Tuning a nanobody against an archaeal triosephosphate isomerase

The target is triosephosphate isomerase from a Micrarchaeota archaeon, the enzyme that interconverts two three-carbon sugar phosphates in glycolysis. The modelled binding site spans helices, strands and loops, with a largely hydrophobic patch near the C-terminus and a group of charged residues nearby.

The target sequence is: MIVLNLKNYEETYRRIDLLVDSAREAMQTTGVRVVVVPPCTHLSRARYANKEVFAQHVSPVEPGSHTGEVLPEAVKDLRIKGSMINHSEKRCPELVKDAVKRLKKLNLESLVCAESPEECKKFARYRPSFIAIEPPELIGSGKSISSKKPKVISESLDAVHSVSTEIPLLVGAGVSTPKDVEKGLALGASGVLLASAFVKANEPLKFLQKLAKPFEKFM

The starting binder, a 124-residue nanobody, is: QVQLQESGGGLVQPGGSLRLSCAASGRILSLNSMGWFRQAPGKGREFVASINWTGSSTDYTDSVKGRFTISRDNAKNTMYLQMNNLKPEDTATYYCARTVLSDPDTNEGDYNHWGQGTQVTVSS

This is the structural model for those sequences.
């Protein structure tokens, strides 16, 4: 599984159609699940072109007087498949349990971001659909967790599996090459979470097709 | 390489039961939604049942509802179709397939890997 956090780069909103179409085509041509995670302003536009879309965040509030919040029921009404929760740029560890529970009640998937193996274990108790390990010191560095901190991947996997063997671990932070993906998969990860390497790629489709190649060894 | 292998087909009398299995290679395949399709002689391939990657959502064609049950065991990377109260019109080659889509779909064009098929024959 490849998860594409589009964040809010200038390229994100300027290239949105290219990015979303490239993700759809890469998924079709490689047989690897590719999920696009656009900003809330582009959820509807992304979903029009691609069936595999997550929100960047949801607030576990009920429908009502919640100006500015991203409502899980509204995400479902757009036919969005799930959401990221607790990304390092929007941490909400106190809300993770309730957000996961609400997404599950709505038959939506949850991708919970964790900064350490200890957080992976804590959040695994909430039974999210996925956990992503992203050490904060590597986020945006261009240095892969797979090359710089491979022990964090194995410790995070052990931490999650001590609670449940059914929760897939994704690896994030600095993933940009097929080798980064291959190393993560070899350590037992089920996929990757990336951002700028895709959003800023000259040829986003070719970038994804290359990034998907290592999955053939594990498919 | 993605490989899907069906088993459990055979000859059965009307009212009988069969359990089909679809073994998938590789751990990453356990993250895919899967389905069963069937093709009778001289007919197109039709949707039978689907299951999402967690097993939490299933769908069935109307003619098999209440008789067929789709399930999966992600630890074994295997999908199942329990077929009860079999009828002559259930006679077909049964194919397992996988999709990259999170939601099961009835359109065969959305499935990107296929098994070889297993024969089910319901006759006296």
């Amino acid at each position: 599984m490849i998860v594409l956090n589009l964040k809010n780069y200038e390229e994100t909103y300027r290239r949105i159609d290219l990015l979303v179409d490239s993700a759809r085509e890469a998924m079709q041509t490689t047989g690897v699940r590719v999920v696009v995670v656009p900003p809330c302003t582009h959820l509807s536009r992304a979903r029009y072109a691609n069936k595999e879309v997550f929100a960047q965040h949801v607030s576990p509030v009920e429908p009502g007087s919640h100006t500015g919040e991203v409502l899980p029921e509204a995400v479902k009404d757009l036919r969005i498949k799930g959401s990221m929760i607790n990304h390092s740029e929007k941490r909400c560890p106190e809300l993770v349990k309730d957000a996961v529970k609400r997404l599950k009640k709505l038959n939506l998937e949850s991708l919970v971001c964790a900064e350490s193996p200890e957080e992976c274990k804590k959040f695994a108790r909430y039974r999210p659909s996925f956990i992503a390990i992203e050490p904060p010191e590597l986020i945006g560095s261009g240095k892969s967790i797979s090359s710089k901190k491979p022990k964090v991947i194995s410790e995070s996997l052990d931490a999650v599996h001590s609670v449940s063997t059914e929760i897939p671990l994704l690896v994030g932070a600095g993933v940009s090459t097929p080798k980064d993906v291959e190393k993560g998969l070899a350590l037992g990860a089920s996929g990757v979470l990336l951002a700028s390497a895709f959003v800023k790629a000259n040829e986003p489709l070719k970038f994804l097709q290359k990034l998907a190649k290592p999955f053939e060894k594990f498919m | 390489q993605v490989q899907l292998q069906e088993s459990g087909g055979g000859l059965v009398q009307p009212g009988g039961s069969l359990r089909l299995s679809c073994a998938a290679s590789g751990r990453i395949l356990s993250l895919n939604s899967m389905g069963w399709f069937r093709q009778a002689p001289g007919k197109g391939r039709e949707f039978v049942a689907s299951i999402n990657w967690t097993g939490s959502s299933t769908d069935y064609t109307d003619s098999v509802k209440g008789r067929f049950t789709i399930s999966r065991d992600n630890a074994k990377n295997t999908m199942y179709l329990q077929m009860n109260n079999l009828k002559p019109e259930d006679t077909a080659t049964y194919y397992c397939a996988r999709t990259v889509l999170s939601d099961p779909d009835t359109n065969e064009g959305d499935y990107n890997h296929w098994g070889q098929g297993t024969q089910v024959t319901v006759s006296s």

Nobody has measured binding here: every structure and outcome below is a computed prediction.

In the starting model, the nanobody's first binding loop, CDR1, lies against target P168, G188 to S190, F215 and F218. W53 in CDR2 rests on target S129, F130 and P168 and hydrogen bonds to E109. CDR3 runs from target M27 and G31 across to K51, E52 and K81. Each mutant is built from, and compared with, the best design so far, called the parent sequence.

Binder L31, in CDR1, sits against target P168. Is the L31->N mutant predicted to bind more or less tightly than the parent sequence? Less tightly, so leucine stays. The asparagine loses the proline contact and only grazes target M1, R33 and F130. A polar amide is probably a poor replacement for leucine against a nonpolar ring.

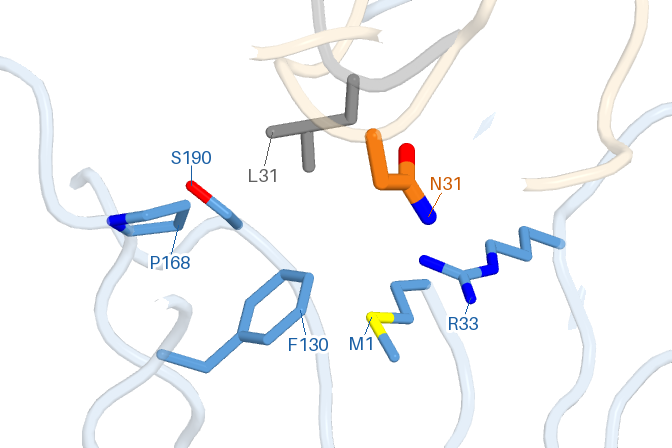
L31->N near target M1, R33, F130 and P168, with the old side chain in gray, the new one in orange and target residues in blue. Here and below, any dashes link polar atoms that lie close in one sampled model; the text follows the consensus of the predictions, so the two can differ.

Binder R27 hydrogen bonds to the backbone of target G188 and A189, binder R98 to that of target G31, and binder L101 leans on target K51 and E52. If the parent sequence acquires R27->H/R98->G/L101->Y, which way is binding expected to move? Sharply downward, and the mutant is dropped. The model cannot place it reliably on the target. Losing the arginines' hydrogen bonds may contribute, but the three substitutions cannot be separated here.

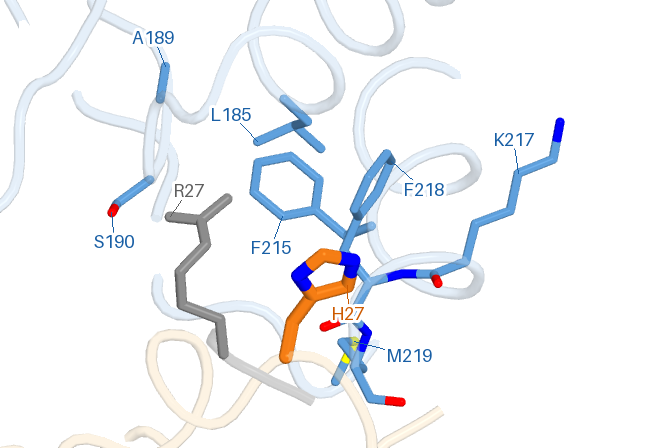
R27->H, with the mutant overlaid on the parent's pose, near target L185, A189, F215 and F218.

Binder I28 nestles against target S190, F215 and F218. Should I28->V be considered a downgrade in predicted binding? Yes, a downgrade, and it is not kept. Valine makes only a glancing contact with target M219. It is just one carbon smaller, but apparently too short to hold the loop against the two phenylalanines.

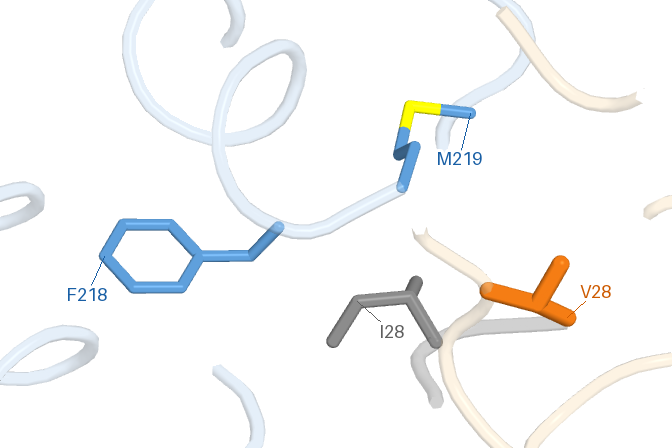
I28->V, with the old binder overlaid on the new pose, beside target F218 and M219.

Besides bonding to target G188 and A189, binder R27 pairs its own backbone with that of target F218. How does predicted affinity change with R27->F? It falls steeply, so arginine remains. The phenylalanine lies against target M219 and makes a backbone hydrogen bond there instead. An aromatic ring cannot donate arginine's hydrogen bonds, which likely costs the loop its anchor.

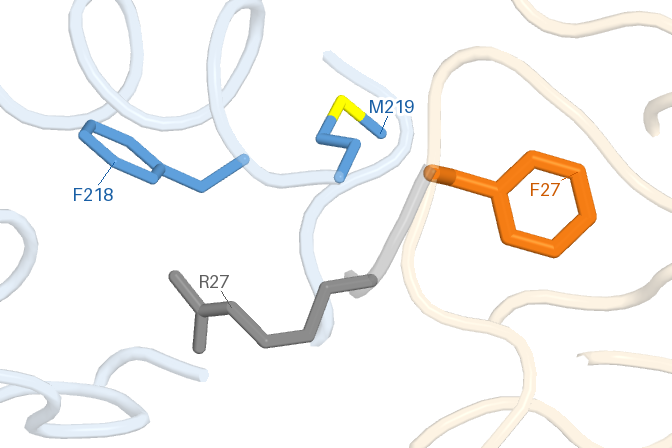
R27->F, with the old binder overlaid on the new pose, beside target F218 and M219.

Does I28->L, at the binder position facing target S190, F215 and F218, affect binding? It seems to: predicted binding improves, and this mutant becomes the parent sequence. Leucine keeps those contacts and adds a backbone hydrogen bond with target F218, while binder L29 now reaches target M219. Leucine is as large as isoleucine but branches farther from the backbone, which may let the loop settle closer while still covering the patch.

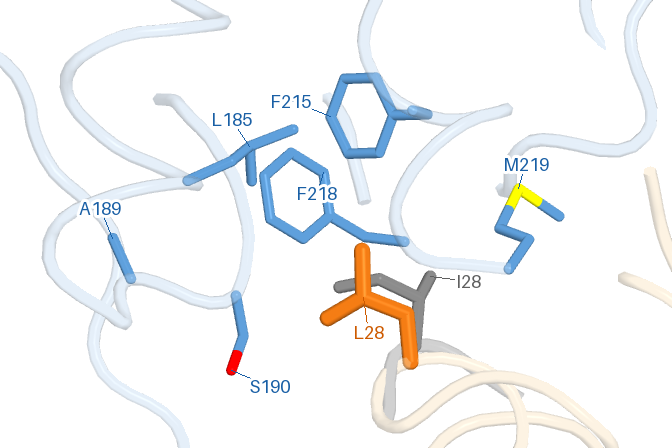
I28->L among target S190, F215, F218 and M219.

Binder S102, in CDR3, hydrogen bonds to target E52 through both its backbone and its side chain. Does the model have S102->Q binding more or less strongly? Much less strongly, so serine stays. Glutamine keeps the backbone bond, touches target R33, K81 and E109, and bonds to the K81 backbone. However, the side-chain bond to E52 goes, as does the salt bridge between binder D105 and target K51. The longer side chain may push the loop out of position despite its added contacts.

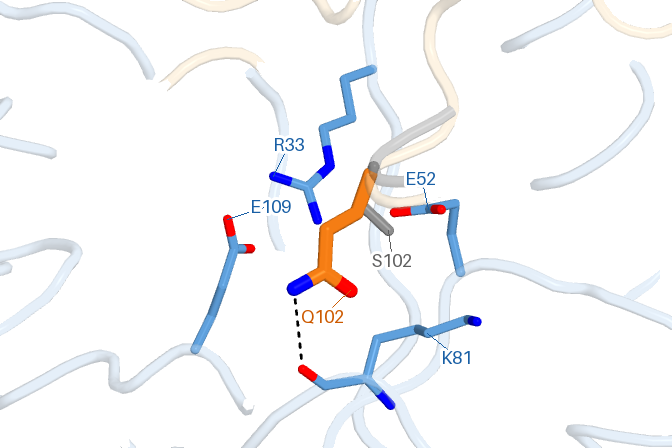
S102->Q with target R33, E52, K81 and E109.

Binder N107, also in CDR3, has no lasting contact with the target. Where would predicted binding go with N107->R? Upward, and the substitution joins the parent sequence. The arginine sits near target K51, where two positive charges should repel, so the local contacts do not explain the gain. A backbone hydrogen bond also appears between binder G26 and target M219, which could reflect a small shift in the whole pose.

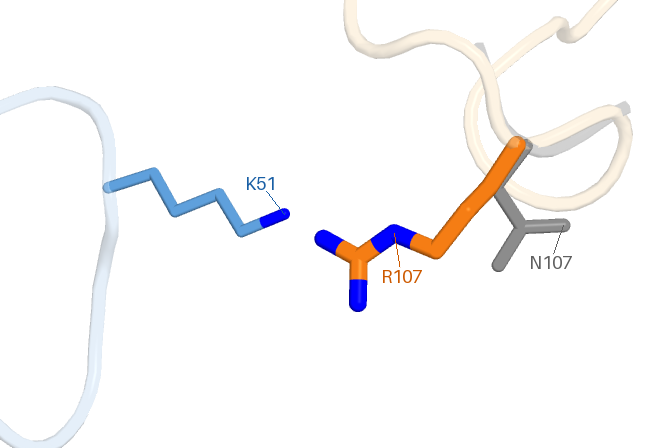
N107->R beside target K51.

Binder R27 now bonds to the backbone of target L185 as well as G188 and A189. Is R27->V a step down from the parent sequence? Yes, the prediction is a large step down, and the mutant is discarded. No dependable bound arrangement emerges. Valine has neither the reach nor the hydrogen bond donors of arginine, and together with the phenylalanine result this suggests that hydrophobic contact cannot replace those bonds.

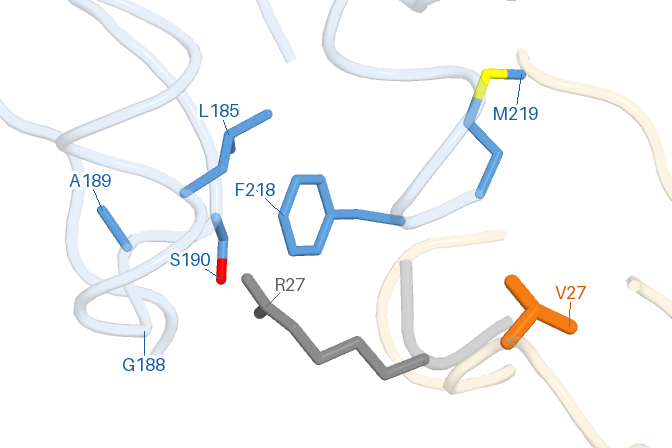
R27->V near target L185, G188, A189 and F218.

Binder L29 touches target M219, binder N32 has no regular partner, and binder V100 rests on target M27, G31 and V32. What happens to predicted affinity with L29->F/N32->F/V100->P? It rises, and all three substitutions are carried forward. F29 has no steady contact, F32 takes over against target M219, and P100 keeps valine's contacts while adding target R33.

Elsewhere, binder L31 gains target S190, and binder R98 lies against target M219 and bonds to its backbone. Binder S25 and G26 lose their bonds to that methionine, and binder W53 leaves target P168. Proline may stiffen CDR3, and aromatic rings pair well with methionine, but no single substitution can be given the credit.

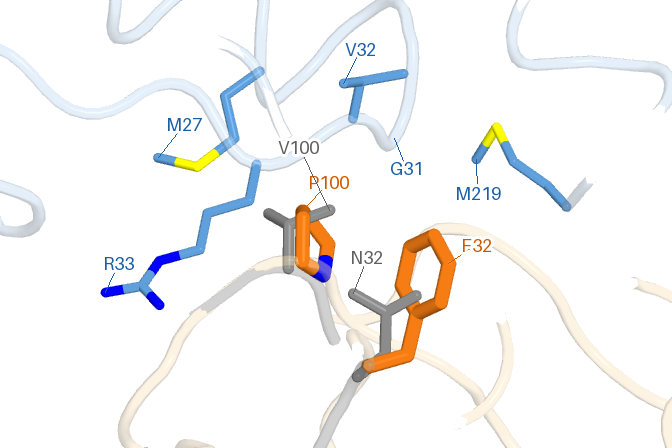
V100->P and N32->F with target M27, G31, V32, R33 and M219.

Binder S102 still holds target E52 by both backbone and hydroxyl. Does S102->G make a difference to modelled binding? It doesn't appear to, and the parent sequence is unchanged. Glycine keeps the backbone bond, and binder W53 regains target P168. The hydroxyl looks dispensable, so the trouble with glutamine is more likely its bulk.

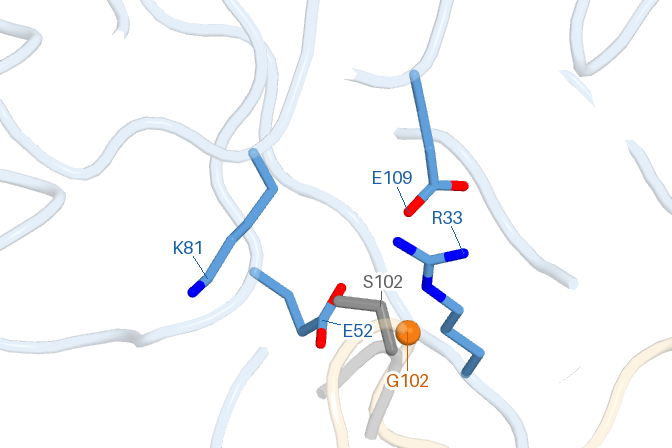
S102->G with target R33, E52, K81 and E109.

Binder R98 lies along target M219 and hydrogen bonds to its backbone. Is R98->M expected to bind more or less tightly than the parent sequence? About equally, so arginine is retained. The new methionine only brushes target M219, which suggests that arginine's contacts there contribute little overall.

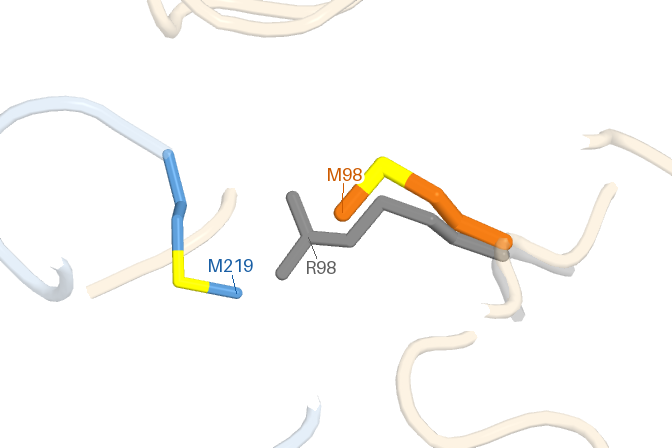
R98->M beside target M219.

Binder F29 has no consistent target contact, binder P100 covers target M27 and G31 to R33, and binder R107 is near target K51. If the parent sequence takes on F29->L/P100->V/R107->S, which way does predicted binding move? Far downward, and the mutant is set aside. L29 and S107 make no steady contact, and valine touches the same residues as proline. Binder L101 trades target M27 for K51, binder N112 loses its bond to target Q28, and binder W53 regains target P168. These modest shifts do not readily explain so large a drop. Loop shape may matter, though which substitution is responsible remains open.

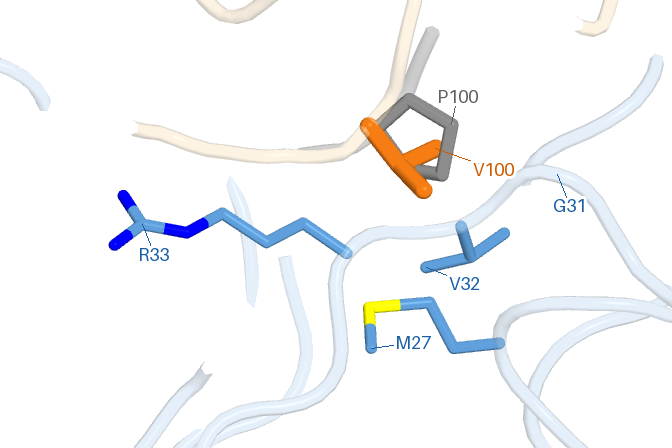
P100->V with target M27, G31, V32 and R33.

Binder N112 hydrogen bonds to the backbone of target Q28 and touches target G31. Does N112->S count as a downgrade? No, it is predicted to be essentially a lateral move, and the parent sequence stands. Serine loses the bond and scarcely reaches target G31, so these contacts are probably peripheral.

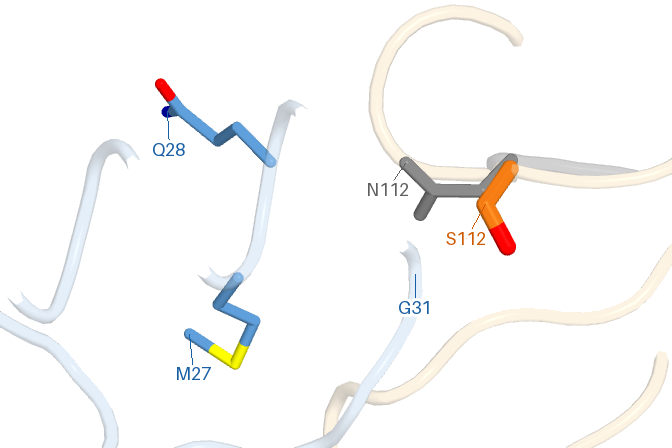
N112->S near target M27, Q28 and G31.

Binder S102 bonds to target E52, binder D105 forms a salt bridge with target K51, and binder D110 only just reaches that lysine. How does predicted affinity respond to S102->G/D105->E/D110->E? It holds steady, and the substitutions are not adopted. Glycine keeps the backbone bond, and both glutamates form salt bridges with target K51. Binder W53 regains target P168, while binder N112 loses target Q28 and G31. The gains and losses may cancel, or another acid on the same lysine may simply add little.

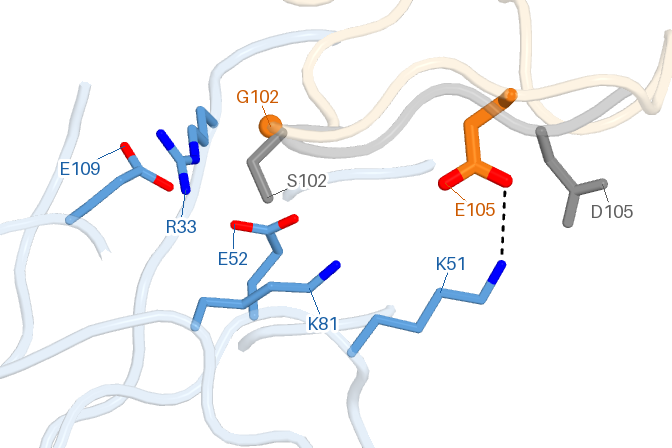
S102->G and D105->E with target R33, K51, E52 and K81.

The best design overall carries I28->L/L29->F/N32->F/V100->P/N107->R. It is predicted to bind far better than the starting nanobody, and its interface is modelled with confidence.

Its sequence is: QVQLQESGGGLVQPGGSLRLSCAASGRLFSLFSMGWFRQAPGKGREFVASINWTGSSTDYTDSVKGRFTISRDNAKNTMYLQMNNLKPEDTATYYCARTPLSDPDTREGDYNHWGQGTQVTVSS

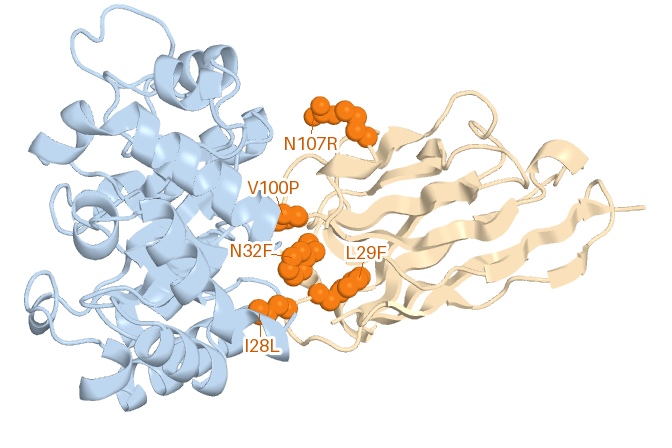
The whole final complex, with the target in pale blue, the binder in pale orange and side chains that differ from the start as orange spheres.

Against this target, the predictions favor a binder anchored through CDR1. They call for arginine at binder position 27, bonding to the backbone of target L185, G188 and A189. At 28 they prefer leucine to isoleucine, and isoleucine to valine, against target F215 and F218. At 31 they prefer leucine to a polar amide against target P168. Binder F29, F32 and P100 are favored as a group, and R107 for reasons that remain unclear.

In CDR3, the predictions favor a small residue at 102 whose backbone can bond to target E52, and they accept either acid at 105 opposite target K51, although glutamate appears only in combination. Binder W53 and D103, which forms a salt bridge with target K81, are part of the interface but are never varied. Positions 98 and 112 tolerate methionine and serine respectively. The changes to avoid, by these predictions, are removing the arginine at 27, shortening the side chain at 28, making 31 polar and adding bulk at 102.